Substitutions in a minibinder against NarX

The surface this binder covers on NarX, a nitrate reductase-like protein from Veillonella, is mostly helical, with hydrophobic side chains lying among charged and polar ones. The 79-residue minibinder meets it mainly through its fourth helix, with additions from the first and third. All structures and changes in binding described here come from computation, not experiment.

Target sequence: MKDAQKIALIASFLLRYPDEQWYNELPEWREDAQSVGHPQLRQGLLEFFDYVEESDKKEFEDQYVRTFDFSQNTTMYLSTYELQGTGEQAEELVKFKAFFLENDYDLPKEMPDYIPALLELCAVIDDEKSKEIYDYCKPKLEYIRERFIEAKLPYAFLFDIILSVANGLEDGAR

Starting binder: SLELYEKVFEKVKSMDKKELVANAGDLVSALEAEGEDTTLLVNFFEEVENSENEEEFSFAKLNALAHLNLRIENQKRKQ

Structure prediction before any mutation:
Amino acid sequence: MKDAQKIALIASFLLRYPDEQWYNELPEWREDAQSVGHPQLRQGLLEFFDYVEESDKKEFEDQYVRTFDFSQNTTMYLSTYELQGTGEQAEELVKFKAFFLENDYDLPKEMPDYIPALLELCAVIDDEKSKEIYDYCKPKLEYIRERFIEAKLPYAFLFDIILSVANGLEDGAR
Amino acid sequence: SLELYEKVFEKVKSMDKKELVANAGDLVSALEAEGEDTTLLVNFFEEVENSENEEEFSFAKLNALAHLNLRIENQKRKQ
């Protein structure tokens, strides 16, 4: 598995709701992060795992809920963001749905603009197709990272790692 | 220390490219003097130095700030 695919899967896991199953899986996903070949992205992922593992479980779960379930400025659903140069929400959802169907994948249980589902799709399709999806998502991912920096939230760095993958790992260190 | 990381964050946030390139060594040295691993921050400051336009500079600076946010949260956990 290429580093880009592995990082996308790890990031997808890290962005999902931290229930009991999620915490049970955390050690195995940390081991997967240790196998990332790119030394800077490996260290960045491991630092995020350190943050999670050193956090009080209840406080981390509450932060997650406040950040992703109750905040309109940091939602996991990309079609919610109506940025300059993007379409209306309904048109955006048609495009996100097409990304799954054009690659012969079932639609996710969540809406098709759900970031963890898009990362999982990008991890399992060929590089040309994943680049198309990353390029489409990138302006909204950059917007979200800026919101996290302003709010002084650790998720800023996780989205920084996602954007490194979206920009292409051959040149990601530059 | 938490205070040092917060000071570094605020300084980086306020600096333009010329200031950041000129001060990067001092900021890194201050953190290293407290035993901090500066590997990632050094790489992001190199991206700042190597940036060729305002868009690349802004992106590299945001990379550094995002990393510093995580380090600040980690410092809070250690206290």

Each variant is built on the best design so far, called the template, and compared with it.

Is it true that L62D and H67Y, both in helix 4, would leave binding unaffected? No, predicted binding rises. Binder Asp62 keeps the leucine's contact with target Ile149 but loses that with Glu146. Binder Tyr67, like the histidine, hydrogen-bonds to target Glu47 and touches Phe157, and its larger ring also rests against that glutamate. Either substitution could be responsible, and both enter the template.

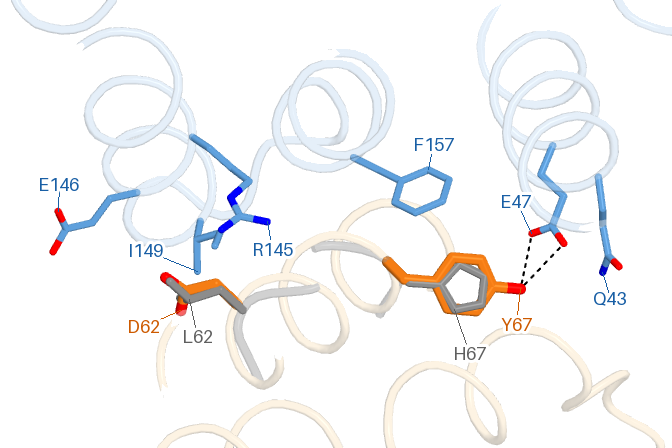
H67Y and L62D near target Glu47, Ile149 and Phe157, with old side chains gray, new ones orange and target residues blue. These views use one predicted model apiece and draw its polar contacts as dashes; the text counts only contacts that most of the models share.

Before F59L goes on the order sheet, does it hurt binding? Yes, predicted binding suffers badly. In helix 4, binder Phe59 lies against target Arg145 and Leu163, whereas leucine only grazes Arg145 and Arg174. The broad ring probably covers a patch that the smaller side chain cannot span. The phenylalanine stays.

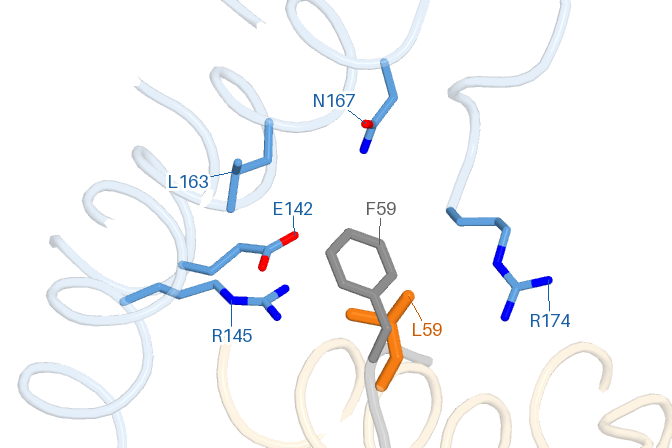
F59L beside target Arg145, Leu163 and Arg174.

Would A66Y with Y67N strengthen the binder's grip? No, the modelled grip is far weaker. In the template, binder Ala66 sits against target Ile149, Ala156 and Phe157, where tyrosine may not fit, and Y67N removes a ring from the interface. The variant cannot be placed reliably on the target, so these explanations remain guesses.

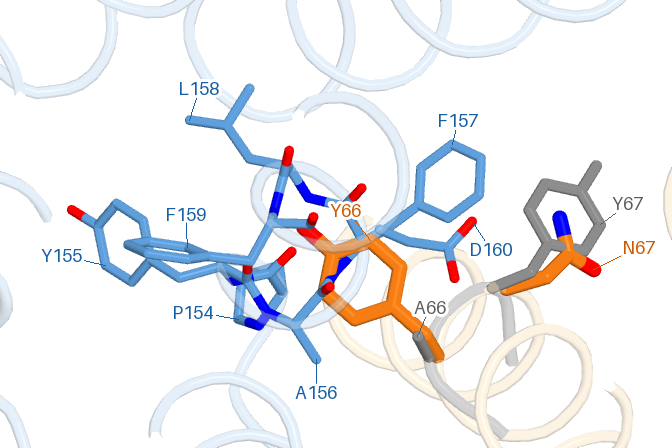
A66Y and Y67N laid onto the template's pose, near target Ala156, Phe157 and Asp160.

Would binding be indifferent to F59V, D62K and N69D together? No, it is predicted to drop sharply, and no dependable bound arrangement emerges. The binder loses its ring at 59 and reverses its charge at 62. Its Asn69 also hydrogen-bonds to the target backbone at Phe148 and Leu153, and aspartate lacks the amide that can donate such bonds. Any of these changes may contribute.

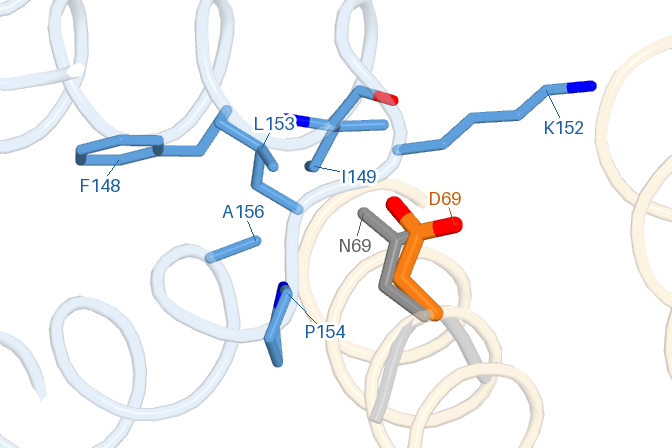
N69D laid onto the template's pose, near target Phe148, Lys152 and Leu153.

Suppose we order R71N, in helix 4: does it cost any binding? Yes, computed binding falls. Binder Arg71 forms a salt bridge with target Glu47, which the short, neutral asparagine hardly reaches. Binder Asp37 also ends up near that glutamate, so an attraction seems to give way to a repulsion.

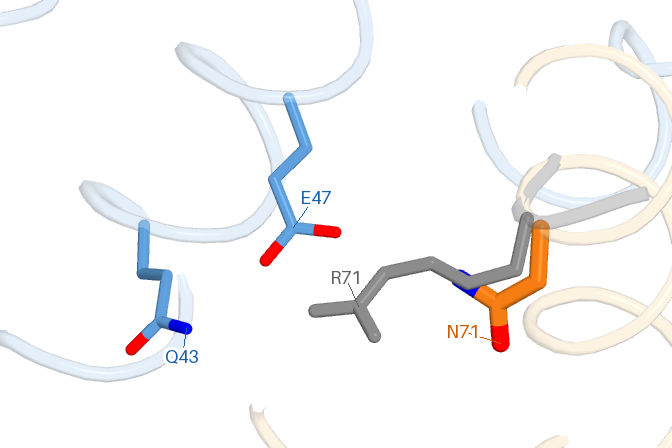
R71N with target Gln43 and Glu47.

Could E10Q, A66Y and N69I tighten the hold on NarX? No, the predicted hold is much weaker. With no trustworthy placement, we can reason only from the template. Binder Glu10, in helix 1, loses the charge that pairs with target Lys152, while binder position 66 again becomes bulky and 69 loses its hydrogen-bonding amide. Their separate costs are unknown.

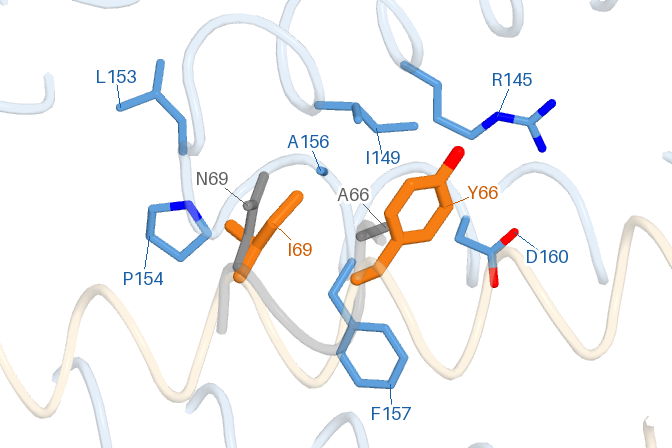
A66Y and N69I with target Ile149, Leu153, Ala156 and Phe157.

Is it true that L70F would make no difference? No, binding is expected to drop. Binder Leu70, in helix 4, nestles among target Glu47, Phe48, Tyr51 and Phe157. Phenylalanine keeps these neighbours and adds Pro154, but binder Ala66 parts from target Phe157, and binder Asn69 loses its bond to the target's Phe148 backbone. The extra bulk may disturb the helix's seating.

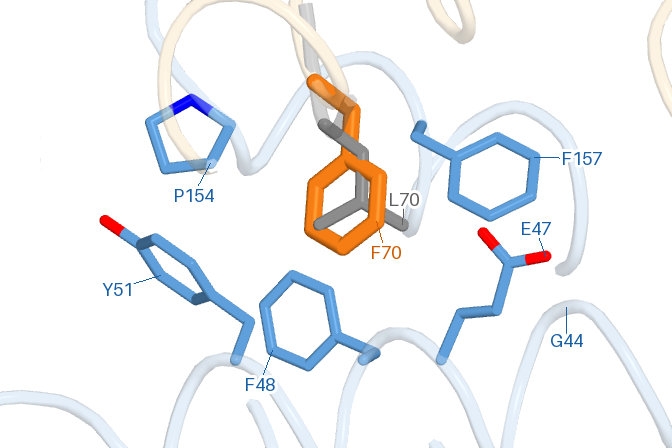
L70F among target Phe48, Tyr51, Pro154 and Phe157.

Before ordering F44I, in helix 3, should we expect harm? Yes, modelled binding suffers. Binder Phe44 touches target Phe157, while isoleucine finds no lasting partner on the target. Binder Leu40 picks up Phe157, but binder Asp37, Ala66 and Asn69 each lose an interaction. Isoleucine, branched close to the backbone, may fit poorly here.

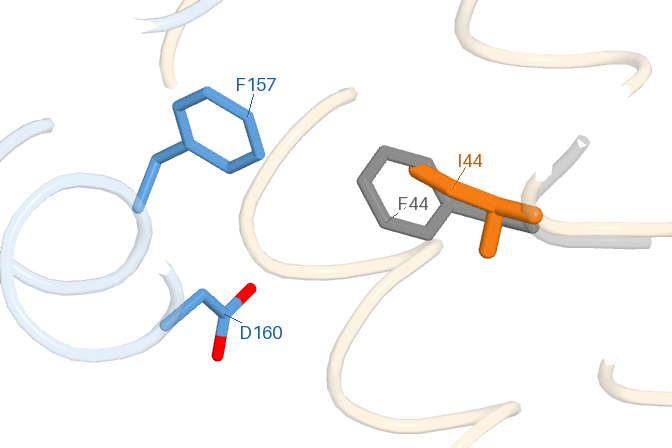
F44I with target Phe157 and Asp160.

Would L40Y, in the same helix, improve the grip? No, it greatly weakens the predicted grip. Binder Leu40 rests on target Gln40 and Gln43. Tyrosine keeps both, reaches target Gly44 and Phe157, and hydrogen-bonds to the Gln40 backbone, although binder Asn69 loses its bond to target Leu153. These contacts do not explain so large a loss.

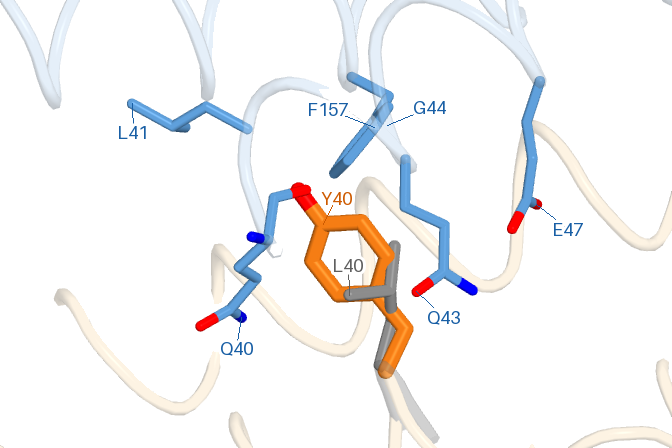
L40Y with target Gln40, Gln43, Gly44 and Phe157.

Would E73A, in helix 4, leave binding as it is? No, predicted binding rises. Alanine touches target Tyr51 and Pro154 just as the glutamate does, and elsewhere binder Asp62 gains a salt bridge with target Arg145. A plausible reading is that this nonpolar spot is better served without an unpaired charge. E73A joins the template.

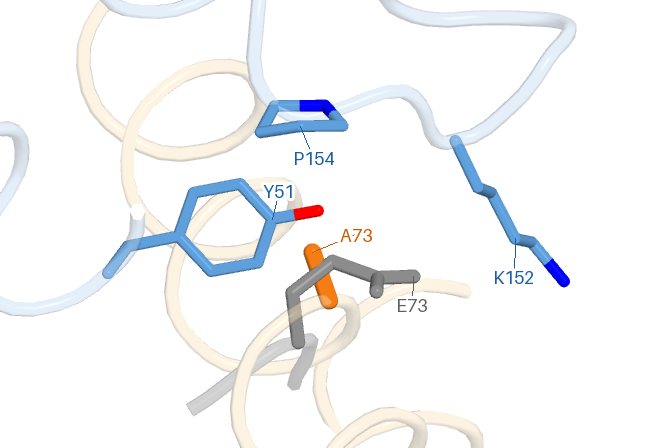
E73A with target Tyr51, Lys152 and Pro154.

If N63S, N74R and R77V go on the order sheet together, does binding suffer? No, they are predicted to help. Binder Ser63 keeps the hydrogen bond to target Arg145 and adds one to Asp160. Where binder Asn74 simply touches target Tyr51, arginine also forms salt bridges with target Glu47, Asp50 and Glu54. Binder Val77 gives up its predecessor's salt bridge to target Glu54 but stays against Glu54 and Ser55. The positive charge looks better placed for this acidic cluster, though no substitution is tested alone. All three are carried forward.

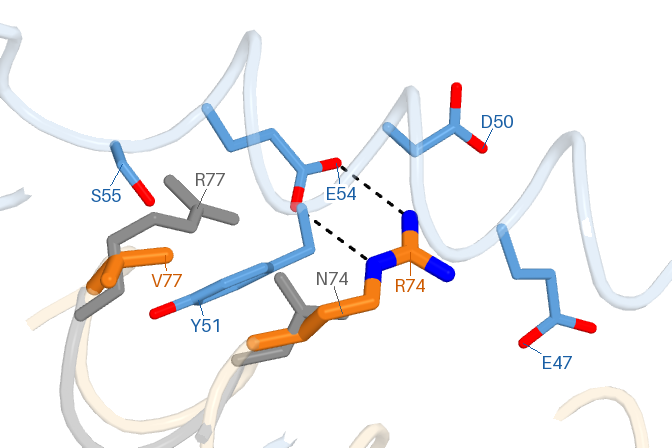
R77V and N74R with target Glu47, Asp50, Tyr51 and Glu54.

Would L70N strengthen the grip? No, computed binding stays roughly level. Asparagine loses the leucine's contacts with target Phe48 and Tyr51, but touches Pro154 and Phe157 and hydrogen-bonds to the target backbone at Glu47. That bond may offset the lost packing. The template keeps leucine.

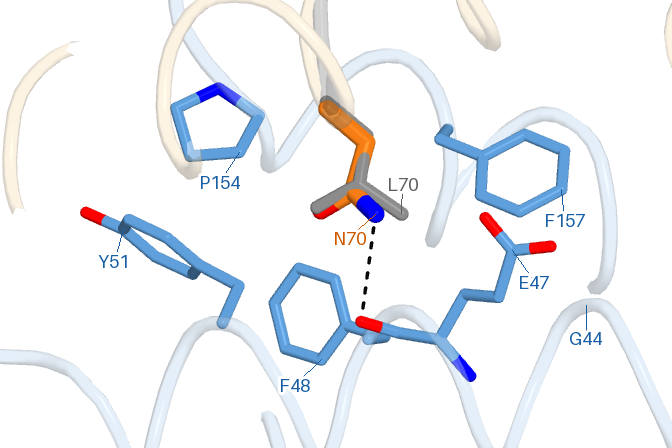
L70N with target Glu47, Tyr51, Pro154 and Phe157.

Is it true that F44M, Y67F and L70E would have no effect? No, predicted binding drops steeply, and the binder is modelled in a different position. Its Met44 has no stable target contact, its Phe67 only brushes target Glu25, and its Glu70 lies against target Trp29, near the like charge of Glu25. An acid at 70 may be unwelcome at the original site beside target Glu47, but the other substitutions could share the blame.

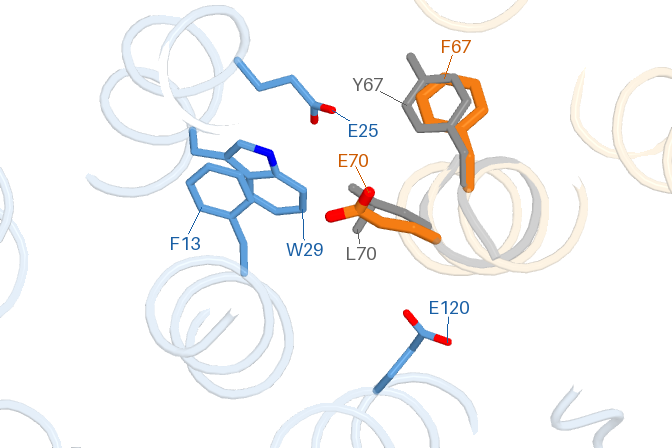
L70E and Y67F near target Glu25 and Trp29, with the template laid onto the new pose.

Would ordering F44L with D62N cost us binding? No, the pair is essentially neutral in the prediction. Binder Asn62 still touches target Ile149 and removes a negative charge near target Glu146. Binder Leu44 loses target Phe157, which binder Leu40 takes up. Either the effects cancel, or leucine suits 44 better than isoleucine does. The template is unchanged.

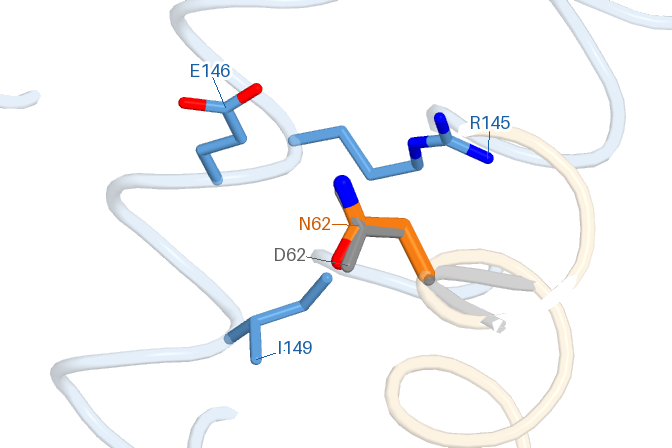
D62N with target Arg145, Glu146 and Ile149.

Would Y67H with V77I give a firmer grip? No, expected binding stays about the same. Binder His67 retains the hydrogen bond to target Glu47 and the contact with Phe157. Binder Ile77 adds a contact with target Tyr51, while binder Arg74 loses its salt bridge to target Glu47. Small gains and losses may balance, and neither substitution is kept.

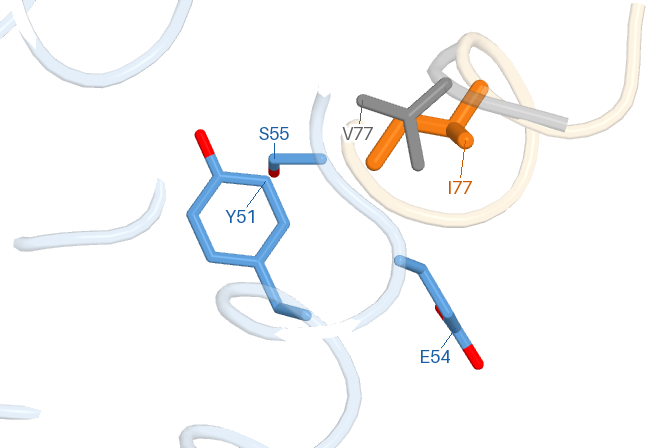
V77I with target Tyr51, Glu54 and Ser55.

The best design overall carries L62D, N63S, H67Y, E73A, N74R and R77V. It is predicted to bind far better than the starting binder, and its interface is modelled with confidence.

Its sequence: SLELYEKVFEKVKSMDKKELVANAGDLVSALEAEGEDTTLLVNFFEEVENSENEEEFSFAKDSALAYLNLRIARQKVKQ

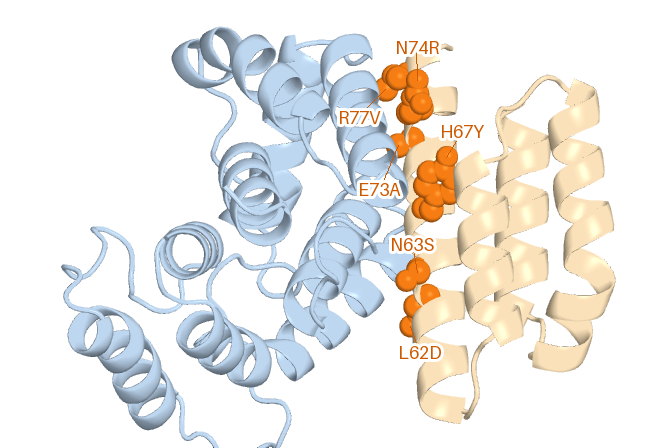
The whole final complex, with the target pale blue, the binder pale orange and side chains that differ from the start as orange spheres.

What, then, does NarX want from a binder? The predictions favor an interface carried by helix 4, with phenylalanine at 59 against target Arg145 and Leu163, arginine at 71 paired with target Glu47, and alanine at 73 against target Tyr51 and Pro154. As a group, they favor a small hydrogen-bonding residue at 63, arginine at 74 facing the acidic cluster, and a nonpolar residue at 77. Binder position 70 accepts leucine or asparagine, and 67 appears to accept tyrosine or histidine. Keeping binder Ala66 small and Asn69 bonded to the target backbone looks prudent, though that evidence comes from combined substitutions.

In helix 3, the predictions favor leucine at 40 and phenylalanine, or perhaps leucine, at 44. They argue against tyrosine at 40, isoleucine at 44, a smaller side chain at 59, phenylalanine or possibly an acid at 70, and loss of the charge at 71.